The target is a bacterial large polyvalent protein associated domain-containing protein.

Target sequence: MKDERGLYYHPFPQNTHVRMYVRETGEGTCFRLWNSDDPNLWEEHGWVSYDAIRQASAMYKGEGFNPNEAYDIEVARELLRKTS

Starting antibody Fv, with heavy (HC) and light (LC) chains each numbered sequentially: VH: QVQLVQSGAEVKKPGSSVKVSCKASGGGFSFSRYEYSWVRQAPGQGLEWMGGIYPKYDFTNYAQKFQGRVTITADESTSTAYMELSSLRSEDTAVYYCARGSVTYGMDVWGQGTTVTVSS VL: DIQMTQSPSSVSTSVGDRVTITCRASQDIELNLAWYQQKPGKAPKLLIYDADDLESGVPSRFSGSGSGTDFTLTISTLQPEDFATYYCQQNYDYPYTFGGGTKVDIK

Modelled complex:
């Protein structure tokens, strides 16, 4: 899918208000979260490389929702492949 | 390449049920990651979306017209989606397709179709 | 439910002609529109996704345009293999819905 922010997928198909945007950069595949119910989310957070996500995931010890479940590198690579 | 192979044609009586299978196969794909939709086409008519399933999320949706008569399920161990339609009527005579939604949500892979004939 | 209104319902045309098919959504669907080709006795085939992106292996004479509520499929130079029925479909919100179809026939 795409809009003015770029290519995206729904990380949670039951909640289409959440969009995960993807792009390819010199730092590799990057992700950025958007939520129509939290309009500040996009502005408060920038693009995050997959490498940074993997490093943060290796250190994640929190309870409840693991934010790394929203980042799907295989979907992101397929989206970017179809548009390149 | 991913392929969708559907079960064979069926002839049914009014008031009975039908269950159509859709087996996904092909190297290197994840069955549960994609949405599988059921789309029917009556003779000489257009395409009609019935519902779909995301197996990874156990998330199903149905078009309101079929709510209460259709049940869509998936078996991840066999990479197979199923659609069961109950209380069959003559107007349910159609070709029933399964289709996979791509990462762009276009239905990029389709089964060959299953003809269901409902006659008295 | 989002209604998809497709026009014309049929067109008689010749090889080499430019064909334009329109699709209108009952509400804003952004770019969440796909186009399919279907030949008799065959499953539909995806042509275009995200309103204007060409599916791999689809000839460049096919193009899509539009956003919001009004969308167009264009065949720039009709070929003999393009005689088929064409459907638009929205994937913006459940239930997904198709247009009524446009049959492209030889004149």
């Amino acid at each position: 899918m795409k809009d003015e922010r770029g290519l995206y997928y729904h990380p949670f198909p039951q909640n289409t208000h959440v969009r995960m945007y993807v792009r390819e950069t010199g730092e590799g595949t990057c992700f950025r979260l958007w939520n129509s119910d939290d309009p500040n989310l996009w502005e408060e957070h920038g693009w995050v490389s997959y490498d940074a996500i993997r490093q943060a995931s290796a250190m994640y010890k929190g309870e409840g929702f693991n934010p790394n479940e929203a980042y799907d590198i295989e979907v992101a690579r397929e989206l970017l492949r179809k548009t390149s | 390449q991913v392929q969708l192979v559907q079960s064979g044609a069926e002839v049914k009586k009014p008031g009975s049920s039908v269950k159509v299978s859709c087996k996904a196969s092909g190297g290197g794909f994840s069955f549960s990651r994609y949405e599988y939709s059921w789309v029917r086409q009556a003779p000489g008519q257009g395409l009609e979306w019935m519902g779909g399933i995301y197996p990874k999320y156990d998330f199903t949706n149905y078009a309101q017209k079929f709510q209460g008569r259709v049940t869509i399920t998936a078996d991840e161990s066999t990479s197979t989606a199923y659609m069961e339609l109950s209380s069959l009527r003559s107007e349910d005579t159609a070709v029933y397709y399964c289709a996979r939604g791509s990462v762009t949500y276009g239905m990029d892979v389709w089964g060959q179709g299953t003809t269901v004939t409902v006659s008295s | 439910d989002i209604q998809m209104t497709q026009s014309p319902s049929s067109v008689s045309t010749s090889v080499g002609d430019r064909v334009t098919i329109t699709c209108r959504a009952s509400q804003d669907i952004e770019l969440n529109l796909a186009w399919y080709q279907q030949k008799p006795g065959k499953a539909p085939k995806l042509l275009i996704y995200d309103a204007d992106d060409l599916e791999s292996g689809v000839p460049s004479r096919f193009s899509g345009s539009g956003s919001g509520t009004d969308f167009t499929l264009t065949i720039s130079t009709l070929q003999p293999e393009d005689f088929a029925t064409y459907y638009c479909q929205q994937n913006y919100d459940y239930p997904y819905t198709f247009g009524g179809g446009t049959k492209v026939d030889i004149k």

Every structure described, and every gain, loss or lack of change in binding, is computed rather than measured.

## Mutant 1

HC arginine 33 to isoleucine is combined with LC leucine 31 to glycine and aspartate 52 to tyrosine. Originally, HC Arg33 forms a salt bridge with target Asp72 and touches Val75, while both LC residues contact target Lys2, Asp52 through a salt bridge.

Predicted binding is much weaker, so the starting design remains the parent sequence. HC Ile33 lies against target Glu74 and Val75, but both LC positions lose contact. Removing two salt bridges probably contributes.

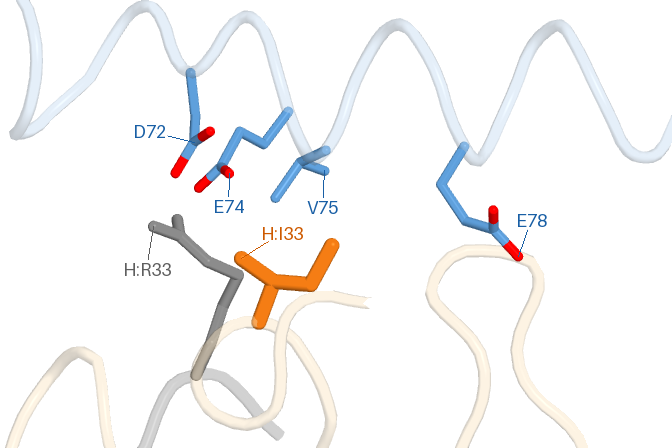
HC arginine 33 (old side chain, gray) to isoleucine (new, orange), with target Asp72, Glu74, Val75 and Glu78 (blue). Only one of the repeated predictions is pictured each time, with dashes for its possible hydrogen bonds; the text goes by what most predictions agree on, which may be fewer bonds.

## Mutant 2

The HC takes tyrosine 54 to arginine, tyrosine 57 to phenylalanine and phenylalanine 59 to aspartate. All three original rings rest against target Pro13, and the last also meets Gln14.

This mutant is expected to be a much weaker binder and is dropped. It cannot be placed reliably on the target, so its contacts are unknown. Charged groups plausibly suit the nonpolar proline ring poorly.

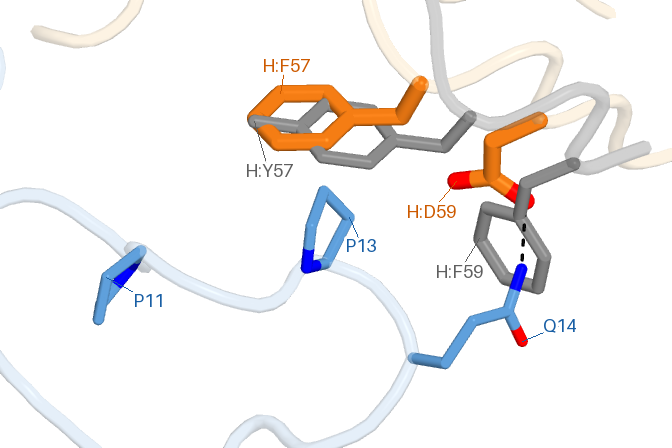
HC tyrosine 57 to phenylalanine and phenylalanine 59 to aspartate, with target Pro11, Pro13 and Gln14.

## Mutant 3

The mutations are HC valine 103 to glutamate, HC tyrosine 105 to valine and LC tyrosine 49 to methionine. HC Val103 sits against the target helix at Val75, Glu78 and Leu79, and HC Tyr105 meets target Met1 and His10. LC Tyr49, a framework residue, hydrogen-bonds to the backbone of target Lys82.

Predicted binding is far weaker, and the parent sequence stays. The HC positions roughly trade surfaces: Glu103 hydrogen-bonds to target Met1 and His10, while Val105 meets target Lys82. LC Met49 loses the hydrogen bond. A charge may be unwelcome on the helix's nonpolar patch.

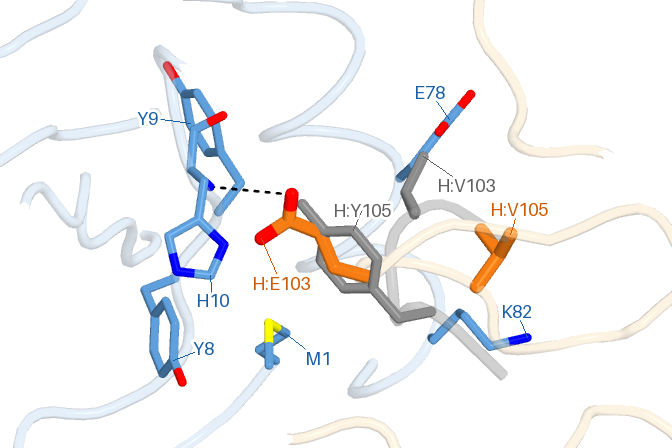
HC valine 103 to glutamate and tyrosine 105 to valine, the old binder overlaid on the new pose, with target Met1, His10, Glu78 and Lys82.

## Mutant 4

HC tyrosine 57 to histidine accompanies LC tyrosine 96 to tryptophan. HC Tyr57 touches target Pro13, whereas LC Tyr96 has no consistent target partner.

Predicted binding is stronger, and this becomes the parent sequence. HC His57 still presents a ring to the proline, and LC Trp96 gains no lasting contact, so the contacts do not explain the improvement.

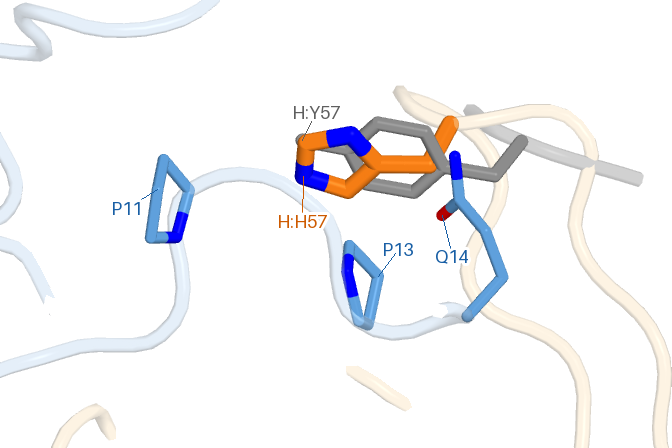
HC tyrosine 57 to histidine, with target Pro11, Pro13 and Gln14.

## Mutant 5

The LC receives aspartate 50 to lysine and tyrosine 92 to leucine. Asp50 lies against target Met1 and Lys2, hydrogen-bonding to the Met1 backbone. LC Tyr92 only grazes target Thr16 and Arg19.

A much weaker binder is expected, and neither mutation is kept. No dependable binding arrangement emerges. Repulsion between the new lysine and target Lys2 is a possible cause.

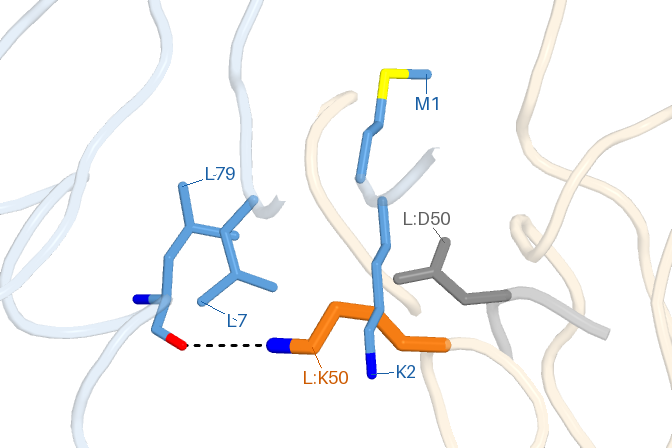
LC aspartate 50 to lysine, with target Met1, Lys2, Leu7 and Leu79.

## Mutant 6

The sole mutation is HC glutamate 35 to glutamine, at a CDR-H1 position without persistent target contact.

The mutant is expected to be a stronger binder and is carried forward. HC Gln35 also stays off the target, though HC Phe29 now meets target Val75. Removing a negative charge may help indirectly, perhaps by settling nearby loops.

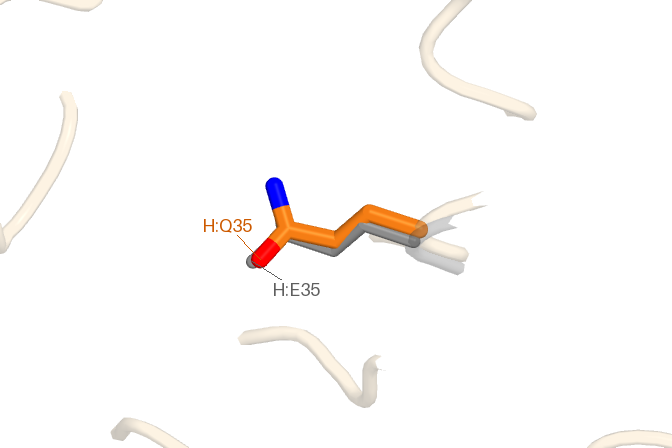
HC glutamate 35 to glutamine, with no target residue near enough to draw.

## Mutant 7

HC serine 102 to tyrosine is paired with LC aspartate 50 to tryptophan. The serine brushes target Lys82, and the aspartate contacts target Met1 and Lys2.

Predicted binding is weaker, so the pair is discarded. HC Tyr102 reaches target Val75 and Glu78. LC Trp50 adds target Leu7, Leu79 and Lys82 but loses the hydrogen bond to Met1. The binder shifts, and HC Phe29 and Val103 leave target Val75, suggesting that the added bulk displaces useful packing.

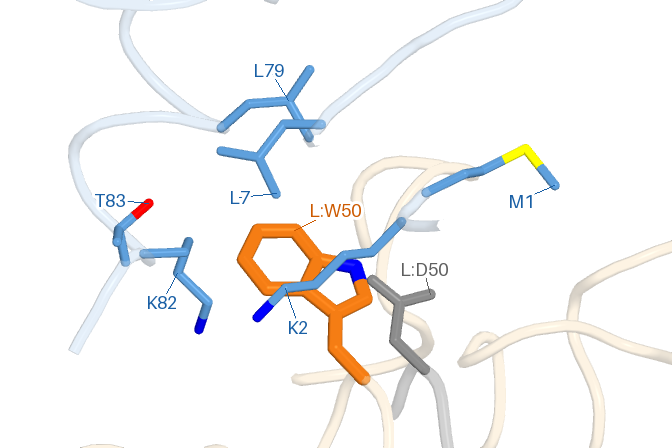
LC aspartate 50 to tryptophan, with target Met1, Lys2, Leu7, Leu79 and Lys82.

## Mutant 8

LC leucine 31 to tyrosine changes a CDR-L1 residue that rests against target Lys2.

Predicted binding is essentially unchanged, and the parent sequence keeps leucine. The tyrosine touches target Asp3 as well as Lys2, but extra contact with this charged loop apparently adds little.

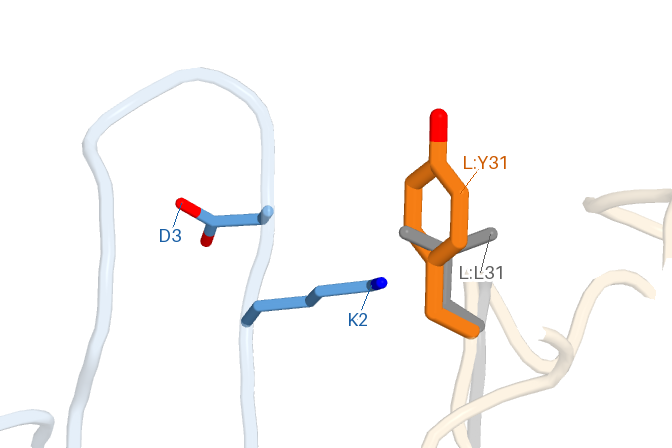
LC leucine 31 to tyrosine, with target Lys2 and Asp3.

## Mutant 9

HC histidine 57 to glycine comes with LC glutamate 55 to isoleucine. The histidine touches target Pro13, and the glutamate forms a salt bridge with target Lys82.

Binding is predicted to be much weaker, and both are dropped. Neither new residue holds a target contact, and HC Val103 leaves target Glu78 and Leu79. The lost ring, the lost charge pair or both could be responsible.

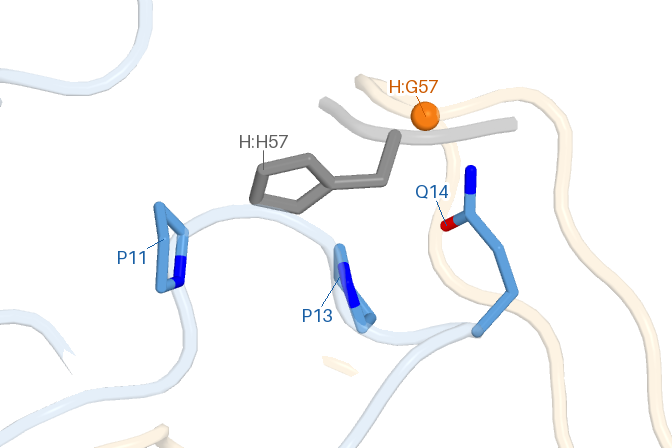
HC histidine 57 to glycine, with target Pro11, Pro13 and Gln14.

## Mutant 10

HC threonine 104 to phenylalanine and LC tyrosine 49 to glutamine replace two residues that contact target Lys82.

The result is expected to be a far weaker binder and is set aside. HC Phe104 adds contact with target Leu79, but LC Gln49 scarcely reaches the lysine. Losing the tyrosine's packing and backbone hydrogen bond may be costly, as may the bulk at HC 104.

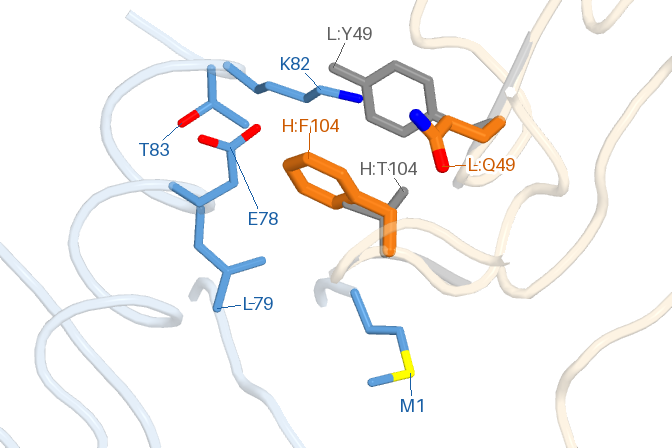
HC threonine 104 to phenylalanine and LC tyrosine 49 to glutamine, with target Leu79 and Lys82.

## Mutant 11

HC glycine 101 to leucine and tyrosine 105 to tryptophan join LC leucine 31 to tyrosine. In CDR-H3, Gly101 has no regular target partner, while Tyr105 lies against target Met1 and His10. LC Leu31 touches target Lys2.

Predicted binding is stronger, and all three enter the parent sequence. HC Trp105 keeps the old contacts and extends to target Pro13 and Thr16, while LC Tyr94 gains a hydrogen bond to that proline's backbone. LC Tyr31 adds target Asp3, as it did alone without benefit. The broader ring may help, or HC Leu101, still off the target, may restrain its loop.

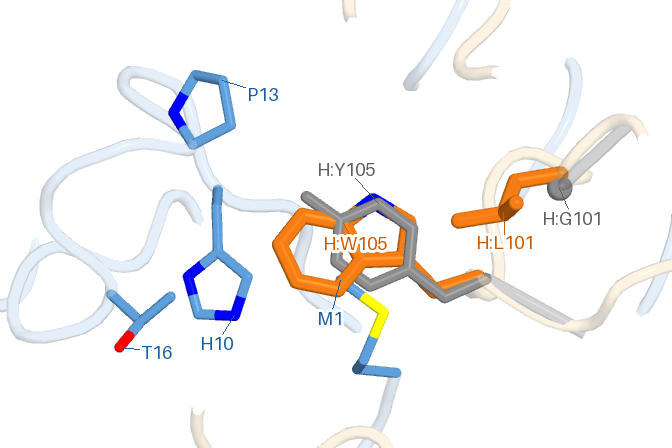
HC tyrosine 105 to tryptophan and glycine 101 to leucine, with target Met1, His10, Pro13 and Thr16.

## Mutant 12

HC threonine 104 to valine is made with LC glutamate 30 to histidine and asparagine 32 to serine. The threonine touches target Lys82. LC Glu30 forms a salt bridge with target Arg19 but sits near the like-charged Asp3, and LC Asn32 skims target Met1 and Tyr8.

A weaker binder is expected, so the parent sequence stands. HC Val104 keeps its contact, while LC His30 and Ser32 only graze target Glu4 and Tyr8, respectively. The salt bridge may be worth more than relief from the repulsion.

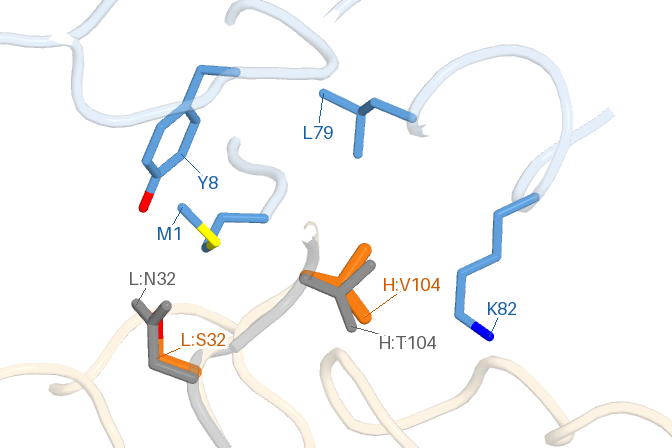
HC threonine 104 to valine and LC asparagine 32 to serine, with target Met1, Tyr8, Leu79 and Lys82.

## Mutant 13

HC histidine 57 to tyrosine and phenylalanine 59 to leucine accompany LC aspartate 50 to tyrosine. Both HC residues touch target Pro13, the phenylalanine also Gln14, and the aspartate meets target Met1 and Lys2.

Predicted binding is much weaker, and none is retained. Both HC positions keep their partners. LC Tyr50 spreads onto target Leu7, Leu79 and Thr83, while HC Trp105 loses target Pro13 and Thr16. A large ring at LC 50 may again disturb packing elsewhere, though either HC mutation could contribute.

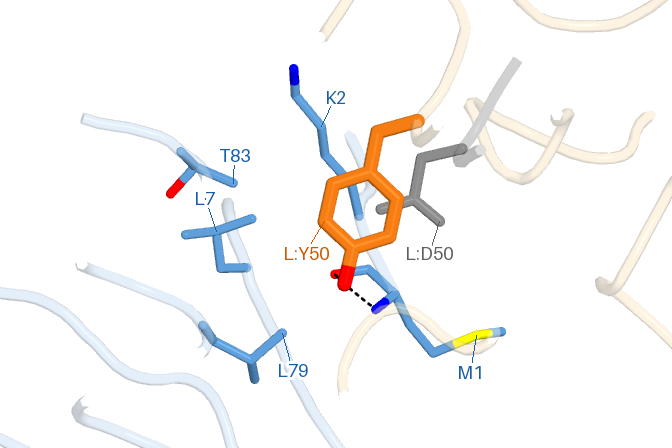
LC aspartate 50 to tyrosine, with target Met1, Lys2, Leu7, Leu79 and Thr83.

## Mutant 14

LC aspartate 52 to asparagine alters a CDR-L2 residue that forms a salt bridge with target Lys2.

Predicted binding stays about the same, and aspartate is kept. The asparagine hydrogen-bonds to that lysine, which probably suffices while LC Asp53 still supplies a countercharge.

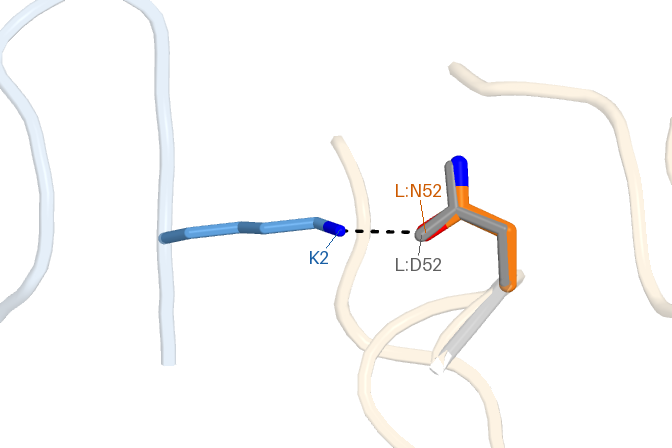
LC aspartate 52 to asparagine, with target Lys2.

## Mutant 15

The HC mutations are phenylalanine 59 to leucine and threonine 104 to methionine. The phenylalanine contacts target Pro13 and Gln14, and the threonine target Lys82.

This is expected to be a weaker binder and is not adopted. Those contacts persist, and HC Met104 adds target Leu79. However, LC Tyr49 no longer packs against target Lys82, and LC Tyr94 loses its hydrogen bond. The longer methionine may crowd LC Tyr49, or leucine may cover the proline less well.

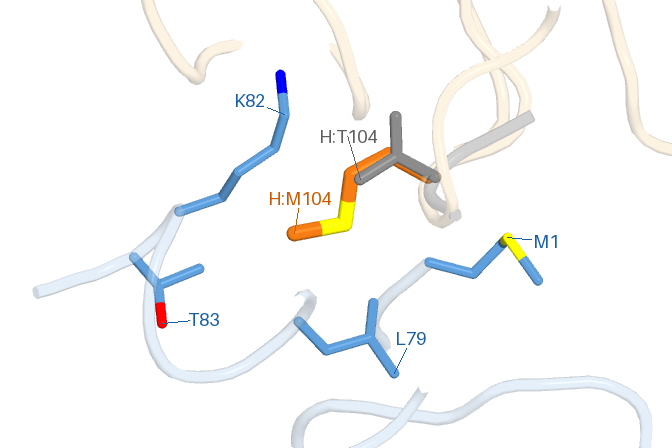
HC threonine 104 to methionine, with target Met1, Leu79, Lys82 and Thr83.

## Mutant 16

HC tryptophan 105 to tyrosine is paired with LC tyrosine 94 to glutamine. The tryptophan spans target Met1, His10, Pro13 and Thr16, and LC Tyr94 hydrogen-bonds to the proline's backbone.

Predicted binding is comparable, and the parent sequence is unchanged. HC Tyr105 keeps only target Met1 and His10, and LC Gln94 loses contact. The extra contacts from mutant 11 thus seem dispensable, hinting at a role for HC Leu101, which is never tested alone.

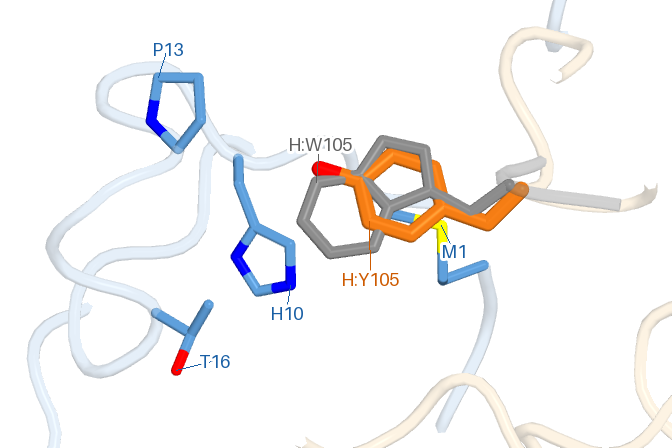
HC tryptophan 105 to tyrosine, with target Met1, His10, Pro13 and Thr16.

## Final design

Mutant 11 is the best overall, with predicted binding much stronger than at the start. It carries HC Gln35, His57, Leu101 and Trp105, and LC Tyr31 and Trp96.

Final sequence: VH: QVQLVQSGAEVKKPGSSVKVSCKASGGGFSFSRYQYSWVRQAPGQGLEWMGGIYPKHDFTNYAQKFQGRVTITADESTSTAYMELSSLRSEDTAVYYCARLSVTWGMDVWGQGTTVTVSS VL: DIQMTQSPSSVSTSVGDRVTITCRASQDIEYNLAWYQQKPGKAPKLLIYDADDLESGVPSRFSGSGSGTDFTLTISTLQPEDFATYYCQQNYDYPWTFGGGTKVDIK

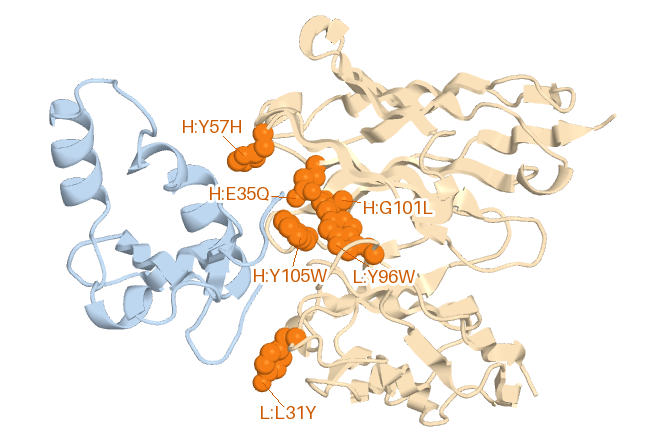
The final complex, with the target pale blue, the binder pale orange and side chains that differ from the start as orange spheres.

The predictions favor rings at HC 54, 57 and 59 around target Pro13, and tyrosine or tryptophan at HC 105 against target Met1 and His10. Along the target helix, they favor compact HC Val103 and Thr104, with LC Tyr49 at target Lys82. Complementary charges surround this packing: HC Arg33 and Lys56 face target Asp72, LC Glu30 faces target Arg19, and LC Glu55 faces target Lys82. LC aspartates 50, 52 and 53 gather around target Lys2, with asparagine tolerated at 52. Away from direct contact, glutamine is preferred to glutamate at HC 35.

Most mutations come in groups, so individual blame is uncertain. Still, the predictions favor avoiding new charges on the nonpolar patches, lysine or large rings at LC 50, bulk at HC 104, and the removal of salt bridges without a replacement polar contact.